# Substitutions in a nanobody against a 2Fe-2S ferredoxin-type protein

The target was a 2Fe-2S ferredoxin-type domain-containing protein from the Bacteroidota/Chlorobiota group.

Target sequence: MVTLLGLVKEYNTIKINIDGEKIDLKIKKSETILDAALDNDIDLPYSCQSGVCTACMAHLTKGEVDMEISDGLSDEEIEDGYILCCQAQPTTDDVEIEVE

Starting nanobody (VHH, 125 residues): DVQLVESGGGLVQPGGSLRLSCAASGRTFSNYPMGWFRQAPGKEREFVVAITRDRTRPDAVSLEGRFTISRDNAKNTVYLQINSLRPEDTAVYYCASLSGIGLLEDVNEERMKYWGQGTLVTVSS

Predicted complex (target, then binder):
């Protein structure tokens, strides 16, 4: 029996480093990192969830993401690799982030 | 659909200069790292220079700073200024982009998602 999951990639896997602990997290395409983490009982920080604050800020160390709203980050922070987990959706399958 | 279109190539004499353009369409690329690559006849495509929103990664030492990247985010366009052209600069020049917000050091051929069709630069006397 061949499943449709084997023919269509529906999930990415990302790595989250929280205080030195590395966690693998499956994330649906178009799901934000925060939503995936909360659905898997990974306790990431957040407040506004709308991209206007920095409570959910993390540092991108590998891979690429899209963010629909990034008003909480300055252009310099984005250049330094900071992302907002409440808005960030992976665009590659090898995303790694660091959360303090 | 995302599309990158290079222009500005042509025939130039040694010592001359050219400015290449890469017009992006389909979405705004202002925060996506982008780069210029080139492929000379019979050679593999090679990295030239990269840019994020405001930061650049300098060209390879062998290019001696003759290649300068810039961008105009209002026009969704990236430029390559090529100075002191030499015959060995003859190549098809490509612009490329990552698939999203990412790291400047990740601008390399393996990771680029979107590629233009290229513009030919020929340097001859």
């Amino acid at each position: 029996m061949v499943t449709l999951l084997g023919l269509v990639k529906e999930y990415n896997t990302i790595k989250i480093n929280i205080d030195g602990e590395k966690i693998d997290l499956k994330i649906k395409k178009s799901e934000t990192i925060l939503d995936a983490a909360l659905d898997n009982d990974i306790d990431l920080p957040y407040s506004c969830q709308s991209g206007v604050c920095t409570a959910c800020m993390a540092h991108l160390t590998k891979g690429e993401v899209d963010m629909e709203i990034s008003d909480g980050l300055s252009d310099e922070e984005i250049e330094d690799g900071y992302i907002l987990c409440c808005q960030a959706q992976p665009t590659t399958d090898d995303v790694e982030i660091e959360v303090e | 659909d995302v599309q990158l279109v290079e222009s500005g190539g042509g025939l130039v004499q040694p010592g001359g200069s050219l400015r290449l353009s890469c017009a992006a369409s389909g979405r705004t690329f202002s925060n996506y790292p982008m780069g210029w690559f080139r492929q000379a006849p019979g050679k593999e495509r090679e990295f030239v220079v990269a840019i994020t929103r405001d930061r650049t990664r300098p060209d390879a030492v062998s290019l001696e700073g003759r290649f300068t990247i810039s961008r105009d985010n209002a026009k969704n366009t990236v430029y390559l200024q090529i100075n002191s052209l030499r015959p060995e600069d003859t190549a098809v020049y490509y612009c490329a982009s990552l698939s999203g917000i990412g790291l400047l050091e990740d601008v390399n051929e393996e990771r680029m998602k979107y590629w233009g069709q290229g513009t030919l630069v020929t340097v001859s006397s």

The site on the target was strongly acidic. It included a strand from Leu60 to Lys62, the following loop with Glu64, Val65 and Asp66, a helix with Asp75, Glu76, Ile78, Glu79 and Asp80, and a loop with Thr91 and Asp94. Numbering is sequential along each chain, not by an antibody scheme.

In each round, a script made substitutions in the best design so far, called the reference. All structures and outcomes came from computing and comparing interfaces, not from measurement.

## Round 1: T52V, R55I, L103S

Computationally, the binder carrying T52V, R55I and L103S bound far less favorably than the reference, the starting design. In the binder's CDR2, Thr52 had hydrogen-bonded to target Glu79 and Arg55 had formed salt bridges with Glu76 and Asp80. In CDR3, Leu103 had rested against target Thr61. The variant could not be placed reliably, but hydrophobic side chains probably made poor partners for the acidic helix.

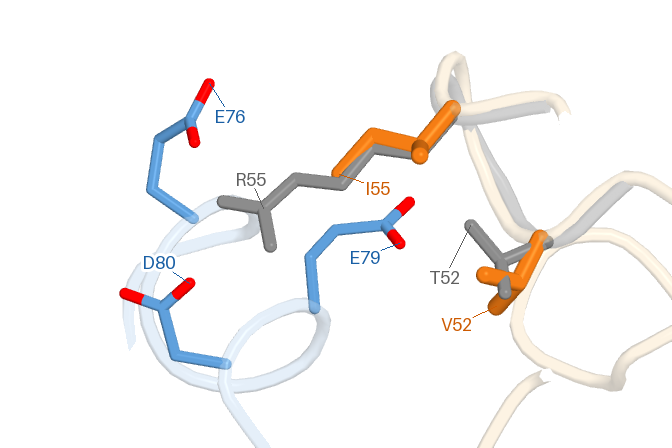
R55I and T52V overlaid on the reference pose, with old side chains gray, new ones orange, and target Glu76, Glu79 and Asp80 blue. Here and below, any dashes link polar atoms that lie close in one sampled model; the discussion ignores those that don't recur across predictions.

## Round 2: Y32Q, R53T, R111Y

Given Y32Q, R53T and R111Y, the variant was expected to fall far short of the reference in binding. Binder Tyr32, in CDR1, had hydrogen-bonded to target Asp66. Arg53 in CDR2 had paired with target Asp75, and Arg111 in CDR3 with Glu64 and Asp94. No dependable pose emerged, plausibly because positive charge had been withdrawn from these carboxylates.

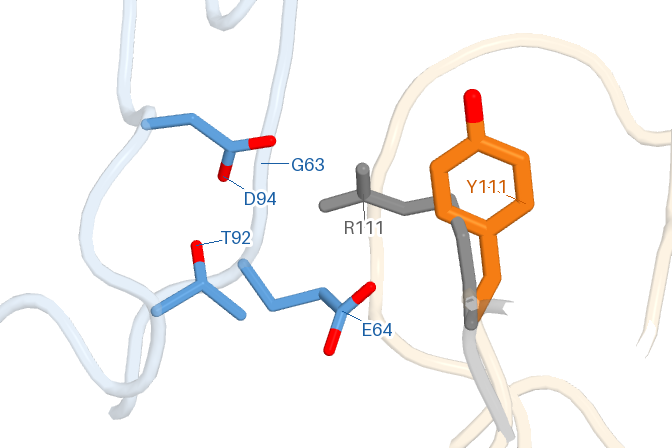
R111Y overlaid on the reference pose, near target Glu64, Thr92 and Asp94.

## Round 3: S99I, G102L, R111K

The S99I, G102L and R111K variant versus the reference: predicted binding was far weaker. In CDR3, Ser99 had hydrogen-bonded to target Glu64 and Thr91, while Gly102 had grazed Leu60, Gly63 and Glu64. The new arrangement was uncertain. Added bulk may have crowded the loop, or lysine may have failed to span the acids that binder Arg111 had bridged.

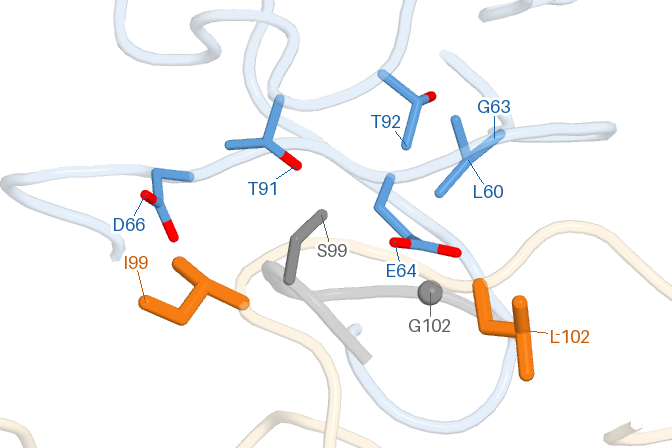
S99I and G102L overlaid on the reference pose, near target Leu60, Glu64 and Thr91.

## Round 4: Y32F, R53S, L103D

As modelled, the binder carrying Y32F, R53S and L103D compared very unfavorably with the reference. It lacked the hydroxyl facing target Asp66 and the charge facing Asp75, and it put a carboxylate where leucine had met Thr61. Repulsion from the acidic site was plausible, although there was no trustworthy pose to examine.

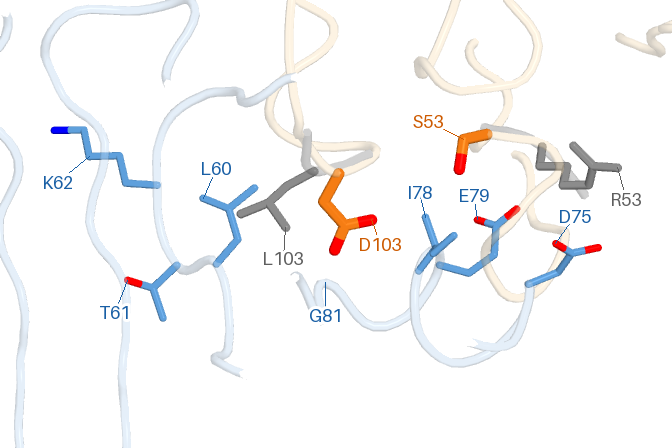
R53S and L103D overlaid on the reference pose, near target Thr61, Asp75 and Glu79.

## Round 5: Y32R, T52N, D54Q

Given Y32R, T52N and D54Q, the variant was expected to surpass the reference in binding. Binder Arg32 turned the hydrogen bond with target Asp66 into a salt bridge. In CDR2, Gln54 kept a backbone hydrogen bond to target Glu79 while removing the negative charge beside it, and Asn52 lay against Glu79 without threonine's hydrogen bond. Binder Ile101 also gained contact with target Met67.

Better charge complementarity was the likely explanation, though no substitution was tested alone. All three were carried forward in the new reference.

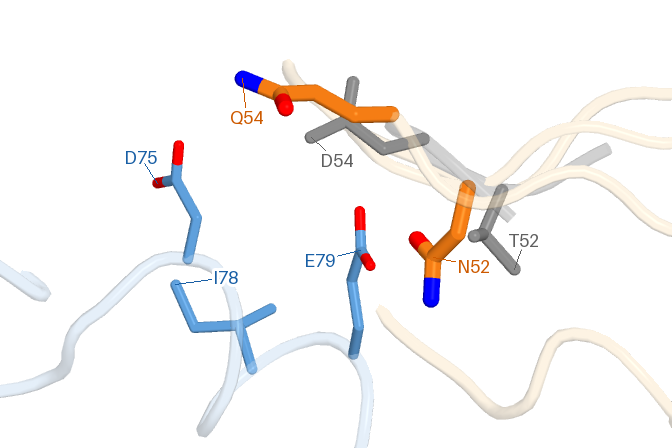
D54Q and T52N beside target Asp75, Ile78 and Glu79.

## Round 6: Q54Y, S99P, R111I

The Q54Y, S99P and R111I variant versus the reference: computed binding was much weaker. Isoleucine could not reproduce binder Arg111's salt bridges to target Glu64 and Asp94, and proline lacked the hydrogen-bond donors of binder Ser99. Tyrosine added bulk near target Glu79. With the pose unresolved, these remained only possible causes.

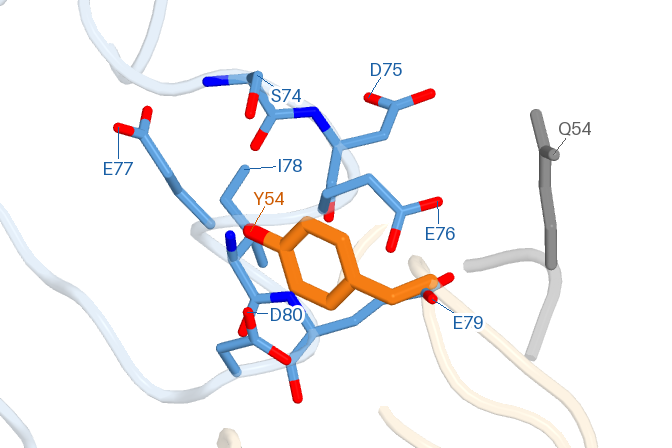
Q54Y overlaid on the reference pose, along target Ser74 to Asp80.

## Round 7: R32A, L98Y, L103H

Computationally, the binder carrying R32A, L98Y and L103H bound far less well than the reference. Alanine gave up the salt bridge to target Asp66, and aromatic rings replaced the CDR3 leucines that had leaned on target Glu64 and Thr61. Lost charge or poor fit could explain why no reliable placement was found.

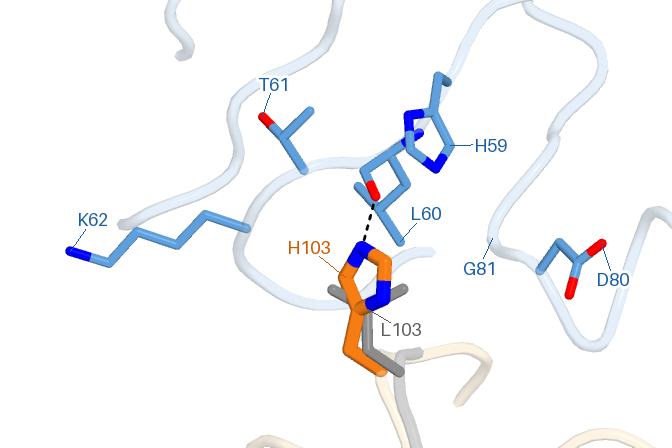
L103H beside target Leu60, Thr61, Lys62 and Gly81.

## Round 8: Q54Y, L98N, R111Y

Given Q54Y, L98N and R111Y, the variant was expected to trail the reference by a wide margin. Its contacts could not be assigned with confidence. As in round 6, it combined tyrosine near target Glu79 with loss of binder Arg111, so either was suspect, as was the loss of leucine against target Glu64.

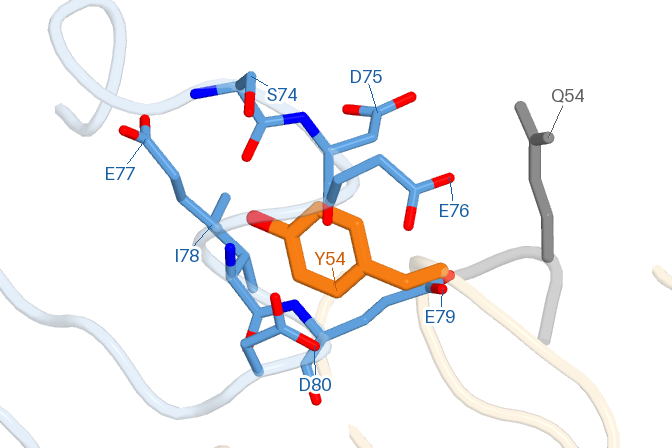
Q54Y overlaid on the reference pose, near target Asp75, Glu76 and Glu79.

## Round 9: R53Y, L98Q, S99Q

The R53Y, L98Q and S99Q variant versus the reference: predicted binding was tighter. Binder Tyr53 gave up the salt bridge to target Asp75 but lay along Asp75, Glu76 and Glu79, keeping the backbone hydrogen bond to Glu79. Binder Gln98 added a hydrogen bond to target Glu64, which leucine's side chain could not offer. Binder Gln99 lost serine's hydrogen bonds and simply rested on target Thr91.

Elsewhere, binder Asn31 gained a hydrogen bond to target Asp75, the Gly100 backbone bonded to Glu64, and Ile101 shifted its packing from Met67 to Ile78. Binder Arg55 lost its bridge to target Glu76, while binder Asp106 no longer sat close to the like-charged Glu64. The gain probably reflected this broader resettling, and the variant became the reference.

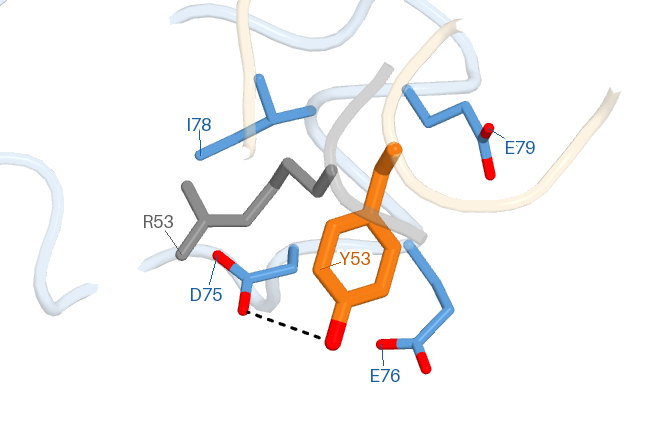
R53Y beside target Asp75, Glu76, Ile78 and Glu79.

## Round 10: Y53R, L103S, R111K

As modelled, the binder carrying Y53R, L103S and R111K bound much less favorably than the reference. Its position on the target was uncertain. Arginine had been tolerated at binder position 53 earlier, so suspicion fell more on lost packing against target Thr61, or on lysine being a poor stand-in near Asp94.

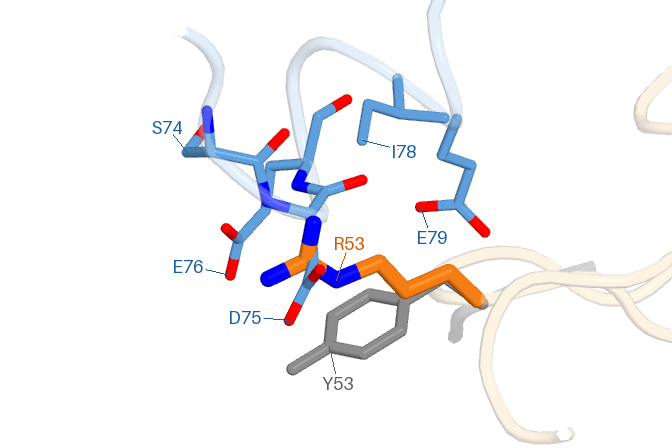
Y53R overlaid on the reference pose, near target Asp75, Glu76 and Glu79.

## Round 11: R32Y, L103V, D106G

Given R32Y, L103V and D106G, the variant was expected to fall short of the reference. Binder Tyr32 only brushed target Asp66, where arginine had made a salt bridge, and the shorter Val103 scarcely reached Thr61. Gly106 in CDR3 lost faint contacts with target Lys62 and Gly63. A new backbone hydrogen bond from binder Gln99 to target Glu64 apparently did not compensate.

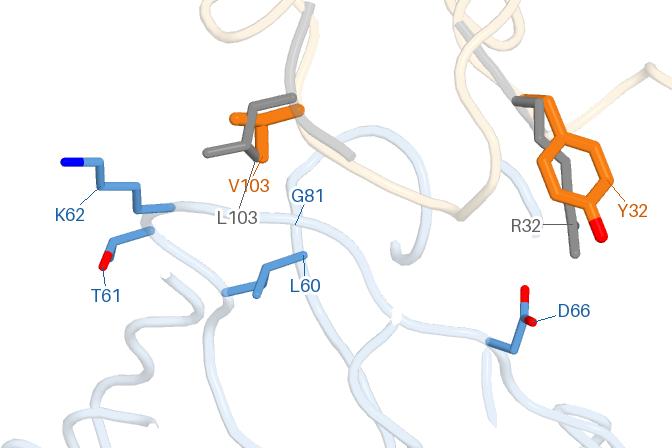
L103V and R32Y beside target Leu60, Thr61, Asp66 and Gly81.

## Round 12: Y53R, Q98G, I101V

The Y53R, Q98G and I101V variant versus the reference: modelled binding was far weaker. The ring lying along the target helix was gone, as was the amide bonded to Glu64. Binder Ile101, in CDR3, had paired backbone to backbone with target Val65 and nestled against Val65 and Ile78. Valine may have filled that space less well, but no firm pose was available to check.

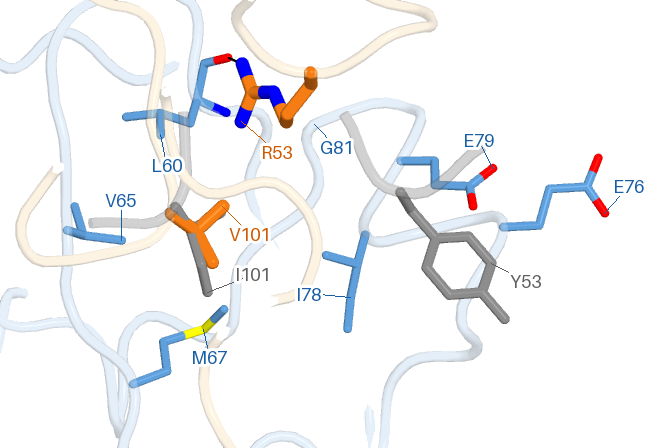
I101V and Y53R beside target Val65, Ile78 and Glu79.

## Round 13: R32K, Q99N, G102P

Computationally, the binder carrying R32K, Q99N and G102P compared very poorly with the reference. Yet binder Lys32 kept the salt bridge to target Asp66, Asn99 stayed on Thr91 and added a backbone hydrogen bond to Glu64, and Pro102 pressed against Glu64.

These local contacts did not explain the drop. At the target helix, binder Tyr53 gained contact with Ile78, but Asn31 lost Asp75 and Ile78, and Asn52 lost Glu79, suggesting a less favorable seating.

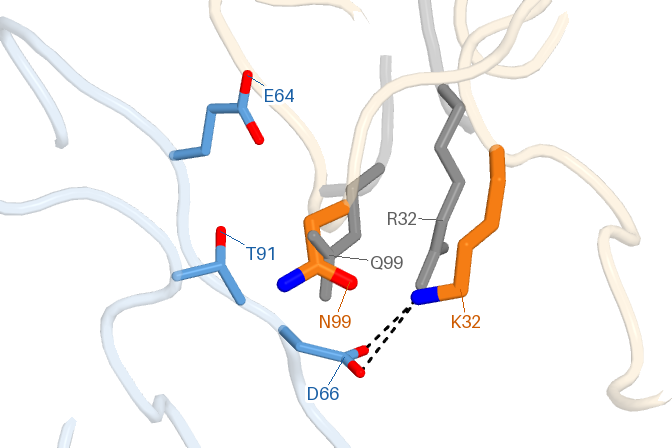
Q99N and R32K beside target Glu64, Asp66 and Thr91.

## Round 14: G100A, I101V, G102V

Given G100A, I101V and G102V, the variant was expected to bind far more weakly than the reference. This stretch of CDR3 had held target Glu64 and Val65 through backbone hydrogen bonds. No convincing pose was found, perhaps because that close approach needed the small size and flexibility of glycine.

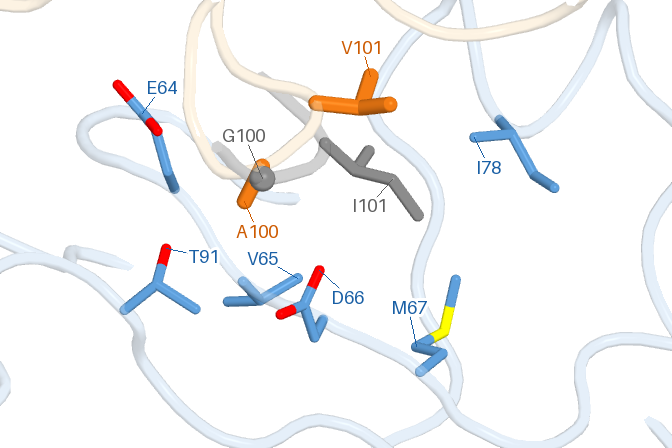
I101V and G100A overlaid on the reference pose, near target Glu64, Val65 and Ile78.

## Round 15: F29L, T56P, D106H

The F29L, T56P and D106H variant versus the reference: computed binding was tighter. Binder positions 29 (CDR1) and 56 (CDR2) had no persistent target contact before or after. Binder His106 only skimmed target Thr61 and Lys62, and Tyr53 lost its packing against Glu76.

The contacts did not account for the gain, though removing a negative charge or reshaping the loops might have helped. All three substitutions were kept in the new reference.

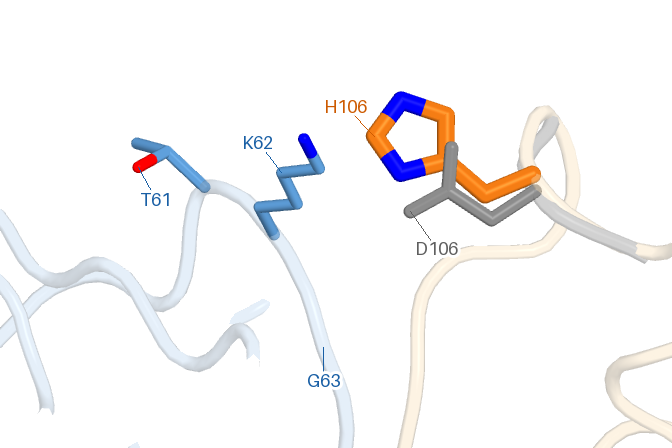
D106H beside target Thr61, Lys62 and Gly63.

## Round 16: Y53V, G100S, I101F

As modelled, the binder carrying Y53V, G100S and I101F bound far less favorably than the reference. Binder Val53 touched target Ile78 and Glu79 but lost tyrosine's hydrogen bond and packing with Asp75. Binder Ser100 traded the backbone hydrogen bond to target Glu64 for a bond to Thr91. Binder Phe101 kept the backbone pairing with target Val65 and the contact with Ile78, but its side chain met Met67 instead of Val65. The new contacts were presumably worth less than the old.

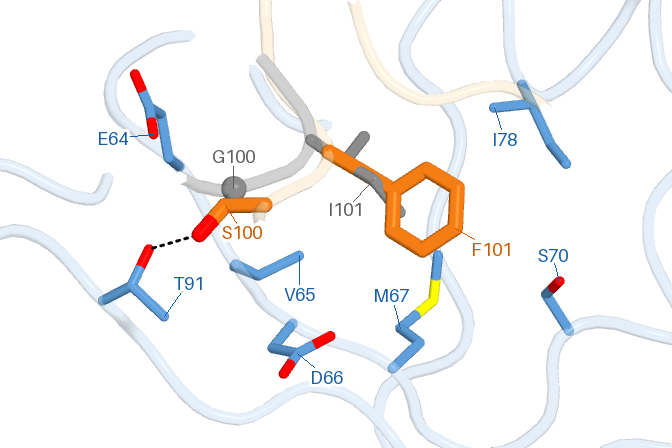
I101F and G100S beside target Glu64, Val65, Met67, Ile78 and Thr91.

## The resulting design

The round 15 variant was the best overall, with a confidently modelled interface and far better predicted binding than the start. It carried F29L, Y32R, T52N, R53Y, D54Q, T56P, L98Q, S99Q and D106H.

Final sequence: DVQLVESGGGLVQPGGSLRLSCAASGRTLSNRPMGWFRQAPGKEREFVVAINYQRPRPDAVSLEGRFTISRDNAKNTVYLQINSLRPEDTAVYYCASQQGIGLLEHVNEERMKYWGQGTLVTVSS

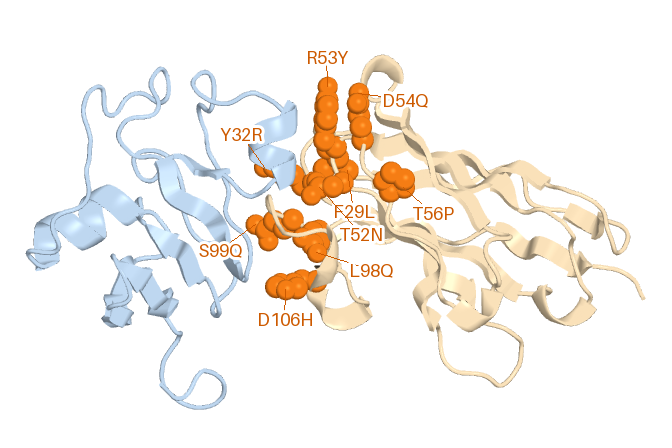
The final complex, with the target pale blue, the binder pale orange and side chains differing from the start as orange spheres.

## What this target wants from a binder

The predictions favored positive charges facing the target's acids: binder Arg27 and Arg32 at Asp66, Arg55 at Asp80, and Arg111 at Asp94. Every variant that replaced Arg111, even with lysine, lacked a reliable pose. Neutral polar side chains suited other places, with binder Asn31 and Tyr53 at target Asp75, Asn52 and Gln54 at Glu79, and Gln98 at Glu64.

In CDR3, they favored Ile101 flanked by glycines, with its backbone paired to target Val65 and its side chain against Val65 and Ile78, plus Leu103 against target Thr61.

The predictions argued against acidic side chains near the target's carboxylates, small residues at binder position 53, loss of the arginines at 32, 55 or 111, and changes from Gly100 through Leu103. Because substitutions always came in groups, each of these preferences remained an inference.